Mutations in a minibinder against a Bacteroidales GNAT family N-acetyltransferase

Target sequence: MTERSKIIRFSACDIERLLFRMSSQFTPPLSQQVDIQGYASKLSEHAEFLIMDAEQVDSLVAFYTNHKEHKAYIPLVWVDGAKRRRGIGVRMLTELHRHIKSEGIETVGLEVHKNNSSAYSLYSRLGYRVVEDRNNKWLMCFDL

Starting binder sequence: DEERELVAEEEFVSARGNRYRASAYRRPGGRYTIYLRRADKVVATVRFFADDVEDGVVSFPFFDDGVLALLRLPIN

Computed backbone of the complex, before any changes:
């Protein structure tokens, strides 16, 4: 069975509603990390979303690309809490890596909060390495 | 240069009763773009390639009053 994904841009209003509904599923809660309304505007303006094809939408990743520098950045990764531990995060990020590599991107970075050990483990298993200590977060990068 | 060909356009009524219009365009290089509209305002833009079409249909997520749902669009 072939897993497929879609690359989508959403309106700021829709992103804001999504972020509000999922805020408590982040470590720490997303509302404690960002101004959700402003963040939704930034994501709508700059980010694409990769969403895996499924009967229900249970994961998504937002990403920015800088084609001049051949770099991408992941500001947001979400996997439904009920579906964690089923490899969905690995599959979704693997699909993202394939997609951005096909567009000429050479490296991808993200930040992960230091007390979010499950996300850190996911990125480490995928081959991301810490490249900078940013106070309460790690900056991690992966060479495609 | 935005050479594009309209290849599908359908109106849908969601399970919640909301009316949408999806317009799919073929672009150079085997690329496709769907614009999803509600009340004549674009609410989502979807990019895909021909190999993402299964049995003449492409499926994609959209927000329907804040709830993520799937929409299926036949592609000719």
């Amino acid at each position: 069975m072939t897993e497929r994904s879609k690359i989508i841009r959403f309106s700021a209003c829709d992103i804001e509603r999504l972020l509000f509904r999922m805020s408590s599923q982040f470590t720490p809660p997303l509302s404690q990390q960002v101004d959700i309304q402003g963040y939704a505007s930034k994501l709508s303006e700059h980010a694409e979303f990769l969403i895996m094809d499924a009967e229900q939408v249970d994961s998504l990743v937002a990403f920015y690309t800088n084609h001049k520098e051949h770099k991408a950045y992941i500001p947001l990764v979400w996997v439904d809490g009920a579906k964690r531990r089923r490899g969905i995060g690995v599959r979704m990020l693997t699909e993202l890596h394939r997609h951005i590599k096909s567009e000429g991107i050479e490296t991808v970075g993200l930040e992960v909060h230091k007390n979010n050990s499950s996300a850190y483990s996911l990125y480490s298993r995928l081959g991301y390495r810490v490249v900078e200590d940013r106070n309460n977060k790690w900056l991690m990068c992966f060479d495609l | 240069d935005e050479e594009r060909e309209l290849v599908a356009e359908e109106e849908f009524v969601s399970a919640r009763g909301n009316r949408y219009r999806a317009s799919a365009y073929r672009r150079p290089g085997g690329r496709y773009t769907i614009y999803l509209r509600r009340a004549d305002k674009v609410v989502a833009t979807v990019r895909f390639f021909a190999d993402d079409v299964e049995d003449g249909v492409v499926s994609f997520p959209f927000f329907d009053d804040g709830v993520l749902a799937l929409l299926r669009l036949p592609i000719n």

All structures and binding effects described here are predicted by computation, and none has been measured in a laboratory.

1. The F48->R variant is predicted to bind much less strongly than its parent, the starting design. Binder F48 lies in strand 4 and only grazes target K6, and with arginine there the model cannot place the binder reliably. So light a contact hardly accounts for so large an effect. The new positive charge may be repelled by the lysine, or the aromatic ring may be needed to support the binder's own sheet. The starting design remains the parent.

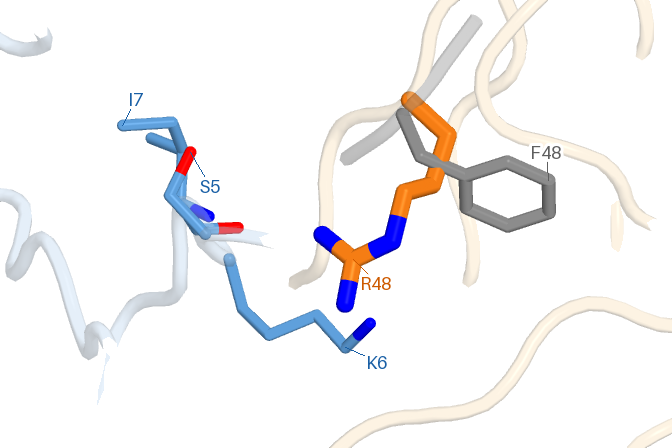
F48->R beside target S5, K6 and I7, with the old side chain in gray, the new one in orange and the target's residues in blue. Dashes in these pictures mark polar contacts in a single prediction; only those that persist from model to model count as bonds in the text.

2. Per the model, V46->T together with V58->F probably lowers affinity for the target. In the parent, V46 in binder strand 4 rests against target K6 and I8. Threonine keeps the I8 contact, leaves K6 and forms a hydrogen bond to the backbone of target I7. In binder strand 5, F58 leans on K6 more fully than valine does, and F60 reaches target I8. The apparent cost falls on binder R47, which loses its main-chain hydrogen bond and side-chain contact with I7, along with its salt bridge to target E103. The threonine hydroxyl may compete with the pairing between binder and target strands, but either mutation could be responsible. Neither is kept.

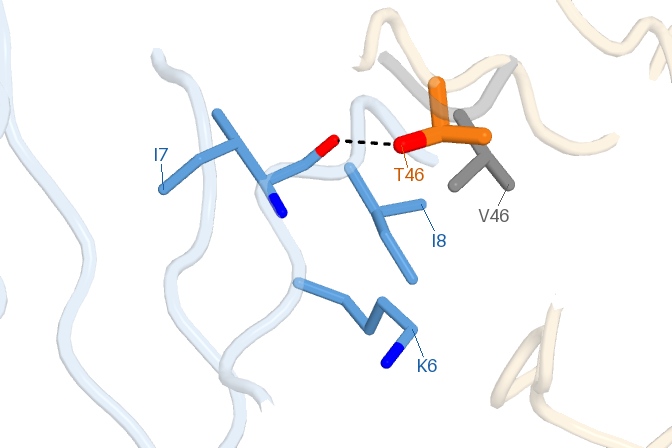
V46->T with target K6, I7 and I8.

3. The variant carrying V43->N and V67->D is predicted to engage the target far less strongly than the parent does. Binder V43, in strand 4, makes a main-chain hydrogen bond with target S11, while V67, in strand 6, just brushes target R21. The variant has no dependable docked structure, so its contacts cannot be read. Valine favors β-strands and asparagine and aspartate do not, which suggests that one or both mutations unsettle the binder's sheet. Both are dropped.

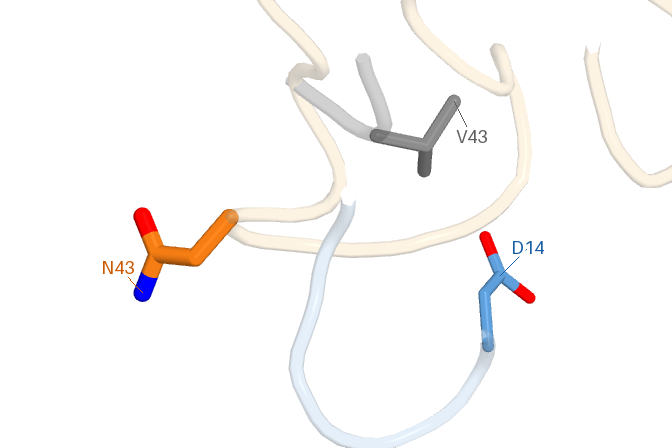
V43->N near target D14, with the variant superimposed on the parent's pose.

4. According to the structural model, F49->L increases binding to the target. Position 49 is in binder strand 4, and neither phenylalanine nor leucine holds a consistent contact with the target at this stage, so the contacts do not explain the gain. A smaller hydrophobic side chain might let the strand settle more comfortably. This variant becomes the parent.

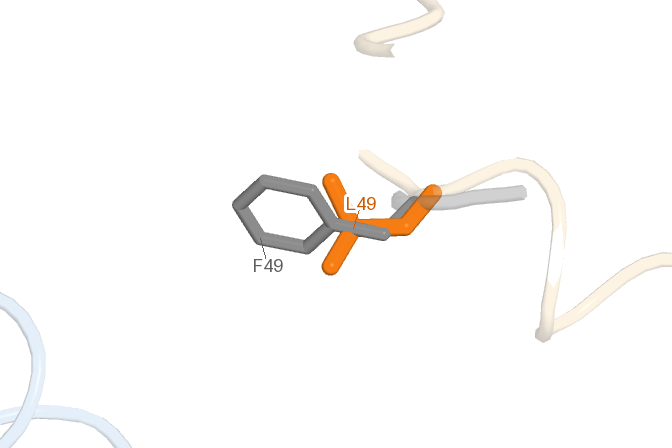
F49->L, with no target residue near enough to be drawn.

5. Put simply, R47->Y with L70->D is expected to make this binder stick to the target much less tightly. Binder R47, in strand 4, pairs its backbone with target I7, lies against that side chain and forms salt bridges with target E48 and E103. Tyrosine preserves both I7 interactions and adds a contact with target R9, but it has no charge to offer the two glutamates. In binder strand 6, aspartate gives up the faint contact that L70 has with target A54. The lost salt bridges are the likelier cause, although this pair of mutations cannot establish that. The parent is unchanged.

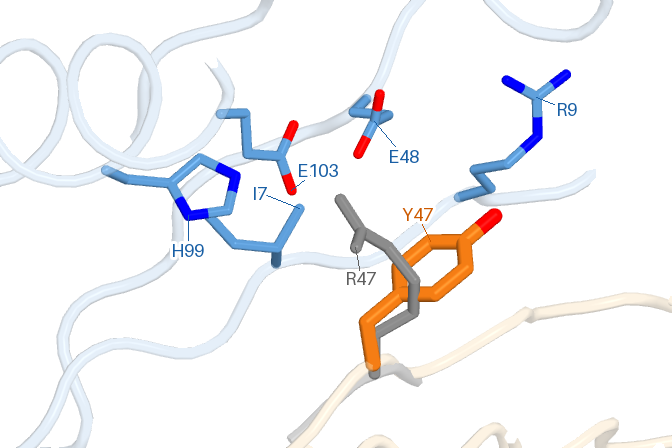
R47->Y among target I7, R9, E48, H99 and E103.

6. The P61->L variant probably binds far less strongly, by the model's estimate. Binder P61, in strand 5, sits against the hydrophobic side chains of target I8 and I51. With leucine, the prediction no longer settles on a trustworthy complex. Leucine is also hydrophobic, so the problem is probably one of shape: proline is compact and restrains the backbone, whereas leucine projects farther and leaves the chain freer. Proline stays.

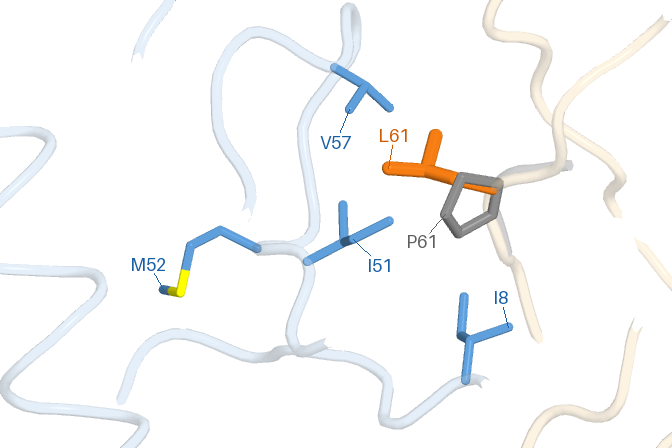
P61->L near target I8, I51, M52 and V57, with the variant superimposed on the parent's pose.

7. Per the model, L70->T probably boosts affinity for the target. Where leucine in binder strand 6 only skims target A54, threonine hydrogen bonds to the backbone of A54 and nestles against both A54 and E55. A short side chain with a hydroxyl seems well suited to this target loop, and it avoids the negative charge that aspartate brings near E55 in variant 5.

Contacts also change farther away. Binder R27 and R31 gain salt bridges with target E103, and R31 meets target S102. Meanwhile binder V43, A44 and D65 lose their links to target S11, F10 and R17, respectively. The binder appears to shift toward the helix bearing E103, so the benefit may extend beyond the new hydrogen bond. T70 is carried forward alongside L49.

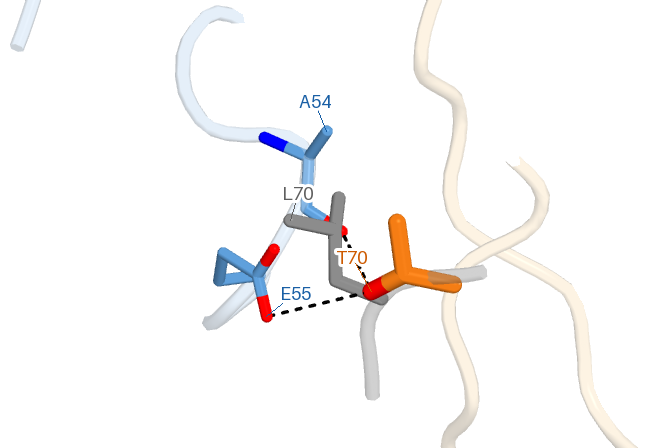
L70->T with target A54 and E55.

8. The variant carrying E54->D and L68->I is predicted to engage the target more strongly than the parent does. In this parent, the binder's loop residue E54 makes only glancing contact with target T2 and R4. The shorter aspartate lies against R4 and forms a salt bridge with it. In binder strand 6, isoleucine touches target V57 just as leucine does, and its branched side chain is a natural fit for a strand. Binder F63 loses a contact with target R17. The salt bridge is the most visible gain, but the two mutations are not separated and neither can take the credit alone. Both pass into the new parent.

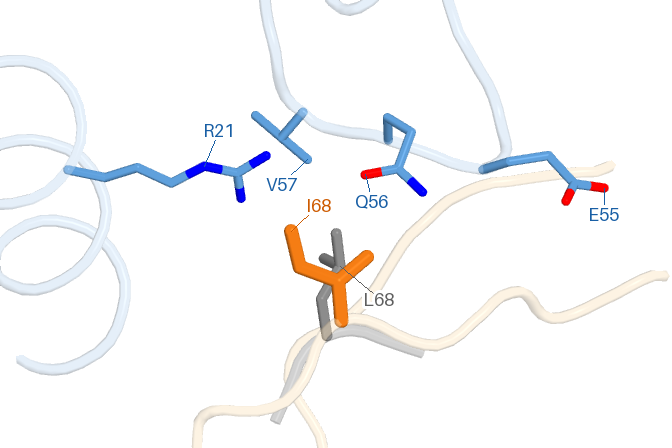
L68->I with target R21, E55, Q56 and V57.

9. According to the structural model, D51->E combined with P61->L sharply decreases binding to the target. Binder D51 is a loop residue at the fringe of target T2, R4 and R98. Binder P61 now touches target A54 and V57 as well as I8 and I51. The variant yields no reliable binding arrangement. Since P61->L does the same by itself in variant 6, it is probably enough to explain the result, and little can be learned about the longer acid at position 51. Neither mutation is retained.

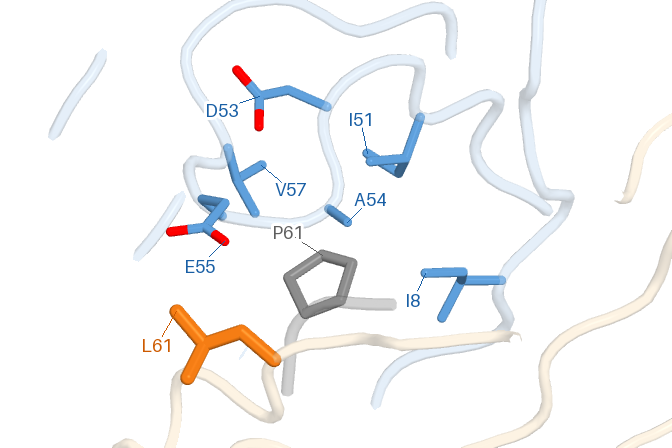
P61->L near target I8, I51, A54 and V57, with the variant overlaid on the parent's pose.

10. Put simply, A50->E is expected to leave this binder sticking to the target about as tightly as before. Position 50 is in the binder loop after strand 4, and neither alanine nor glutamate makes a lasting contact with the target. The added charge presumably points into solvent, where it neither helps nor interferes. The parent keeps its alanine.

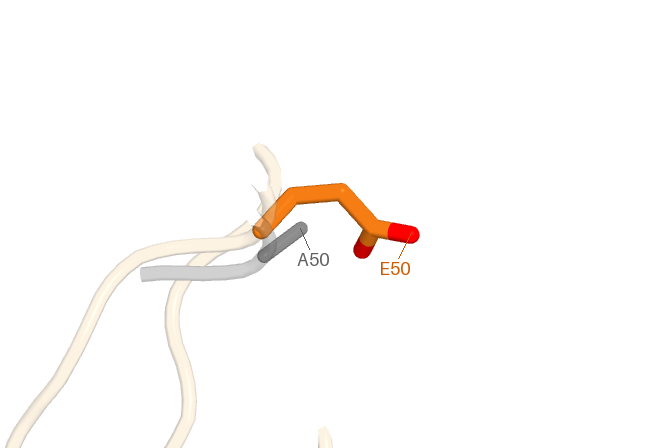
A50->E, with no target residue close enough to appear.

11. The variant with A44->Q and P61->L is predicted to bind much less strongly. In the parent, A44 in binder strand 4 has only a marginal contact with target R9, while P61 fits against target I8, I51, A54 and V57. The model again finds no convincing way to dock the binder. This matches the earlier variants carrying L61, so any effect of the glutamine is probably masked. The parent stands.

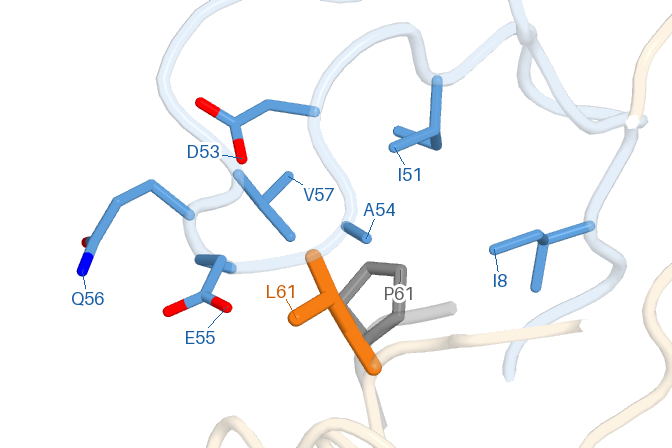
P61->L beside target I8, I51 and residues D53 to V57, with the variant overlaid on the parent's pose.

12. Per the model, R31->M probably lowers affinity for the target. R31 extends from binder strand 3 to form a salt bridge with target E103. Methionine is long and flexible but uncharged, and it scarcely reaches the glutamate. Binder L49 also loses the contact it has by now with target S102, and a new hydrogen bond from binder D52 to target H99 does not make up the difference. The result suggests that the charge at position 31 matters, even though binder R27 and R47 also serve E103. R31 is retained.

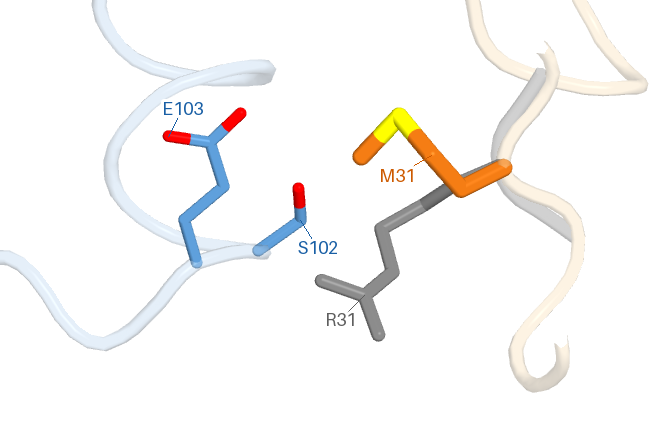
R31->M with target S102 and E103.

13. The variant carrying D52->R and R72->H is predicted to engage the target far less strongly than the parent does. The binder's loop residue D52 forms a salt bridge with target R98 while lying close to the similarly charged E95. Arginine reverses this arrangement, pairing with E95 and facing the positive charge of R98. It also touches target E3 and hydrogen bonds to its backbone. In binder strand 6, R72 has no persistent target contact, and histidine only brushes E55.

Elsewhere, binder V43, A44 and G66 regain contacts with target S11, F10 and R21. However, binder R31 loses its salt bridge to target E103, T45 leaves target R9 and L49 leaves target H99. The charge reversal may draw the binder away from the target helix, though a contribution from H72 cannot be excluded. Both mutations are discarded.

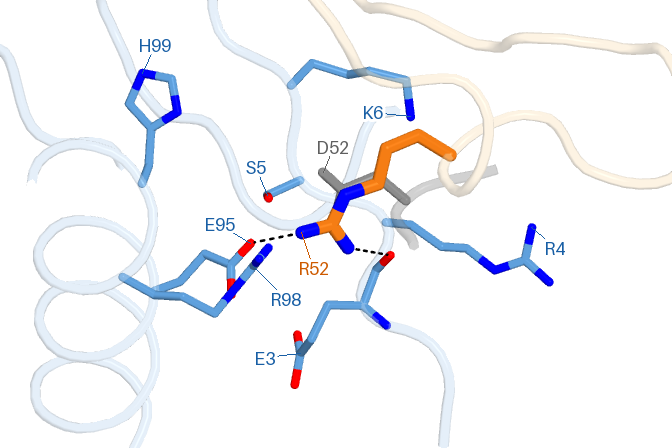
D52->R with target E3, R4, E95, R98 and H99.

14. According to the structural model, A44->Q with S59->T leaves binding to the target essentially unaffected. Glutamine in binder strand 4 reaches target I8 and F10, where alanine only grazes R9. In binder strand 5, threonine touches target A54, but the hydrogen bond from the backbone of S59 to target K6 disappears. Binder T45 also loses contact with target R9. These gains and losses may cancel. Q44 is tolerated in this pairing, which supports L61 as the source of the drop in variant 11. The parent is unchanged.

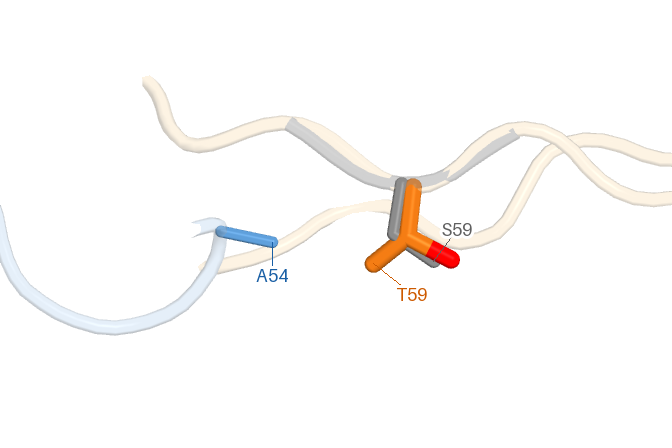
S59->T with target A54.

15. Put simply, P61->L on its own is expected to make this binder stick to the target much less tightly. The present parent's proline is surrounded by target I8, I51, A54 and V57, and replacing it once more leaves the binder without a well-defined position. The mutations adopted since variant 6 evidently do not make room for leucine or compensate for the loss of proline's rigidity. P61 stays.

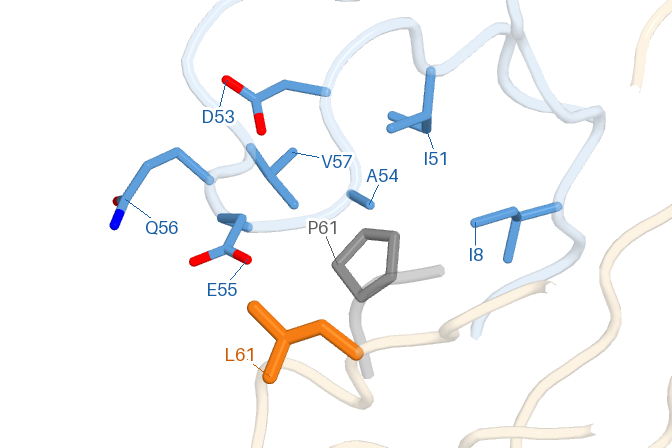
P61->L among target I8, I51, A54 and V57, with the variant superimposed on the parent's pose.

16. The D54->Y variant probably binds far less strongly, according to the prediction. Binder D54 lies against target R4 and forms a salt bridge with it, whereas the bulky, neutral tyrosine touches only target M1 at the end of the chain. Much as in variant 13, binder V43 and A44 recover their contacts with target S11 and F10, and here D65 pairs with target R17 again. At the same time, binder R31, T45 and L49 let go of target E103, R9 and H99, respectively. The aspartate therefore seems to help hold the whole binder in its favored orientation, and it is kept.

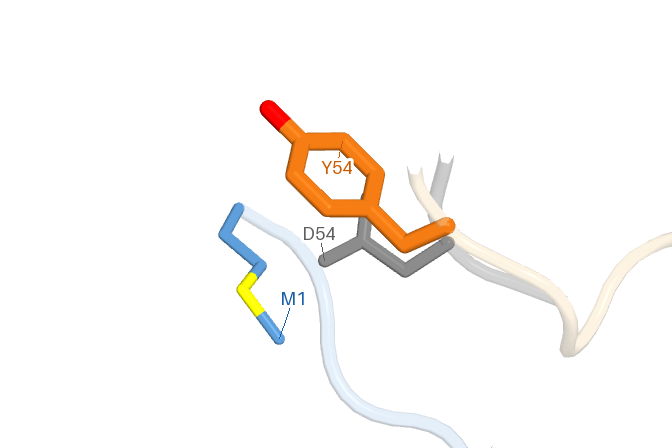
D54->Y with target M1, with the parent binder superimposed on the variant's pose.

17. Per the model, R47->L probably lowers affinity for the target by a large margin. Leucine keeps the main-chain hydrogen bond and the hydrophobic contact with target I7, but both salt bridges, to target E48 and E103, are gone. Binder T45 and L49 also lose contact with target R9 and S102, and binder D52 moves away from target E95. Tyrosine in variant 5 likewise preserves the I7 interactions while removing the charge. Taken together, the two variants suggest that strand pairing is insufficient here without a positive side chain for the glutamates. The parent keeps R47.

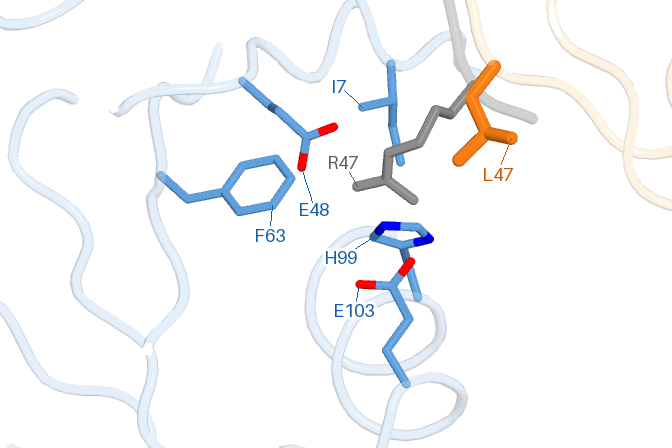
R47->L with target I7, E48, F63, H99 and E103.

The best design overall is variant 8, which carries F49->L, E54->D, L68->I and L70->T. It is predicted to bind far more strongly than the starting design, and its interface is modelled with confidence.

Final binder sequence: DEERELVAEEEFVSARGNRYRASAYRRPGGRYTIYLRRADKVVATVRFLADDVDDGVVSFPFFDDGVIATLRLPIN

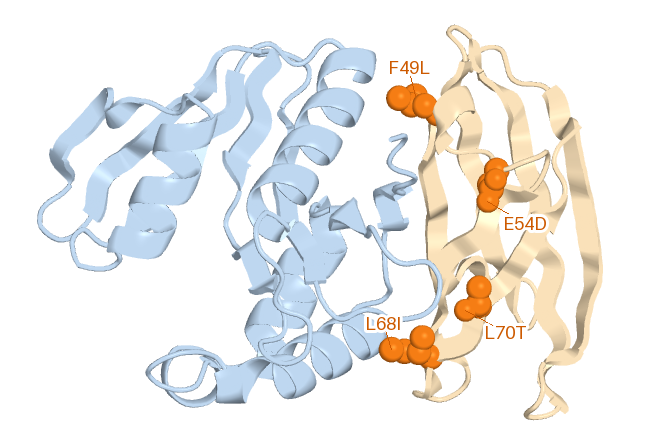
The final complex, with the target in pale blue, the binder in pale orange and the side chains that differ from the starting design as orange spheres.

The predictions favor a binder that pairs a strand with the target's K6 to R9 segment. Binder T45 and R47 supply the main-chain hydrogen bonds, to target R9 and I7. Hydrophobic side chains cover this segment, with binder V46 on target K6 and I8, and binder F48 and V58 on K6. Binder L49 lies along the neighboring target helix at R98, H99 and S102.

Around that strand, the predictions favor matched charges. Arginine at binder position 47 bridges target E48 and E103, and binder R31 and R27 add further salt bridges to E103. Aspartate at binder position 54 pairs with target R4, and aspartate at 52 pairs with target R98. On the other side of the interface, the favored residues are a compact proline at binder position 61 against target I8, I51, A54 and V57, an aliphatic side chain at 68 against V57, and threonine at 70 for the backbone of A54. Binder F63 covers target F10, D14 and L18, although no variant tests it.

The changes to avoid, on these predictions, are leucine at binder position 61, arginine at 48, and uncharged replacements at 31, 47 or 54. Polar substitutions for the binder's strand valines and a charge reversal at 52 also look risky, but they appear only in paired mutations. Added contacts near target F10 and S11 are a poor trade when they come at the expense of the salt bridges to target E103 and R4.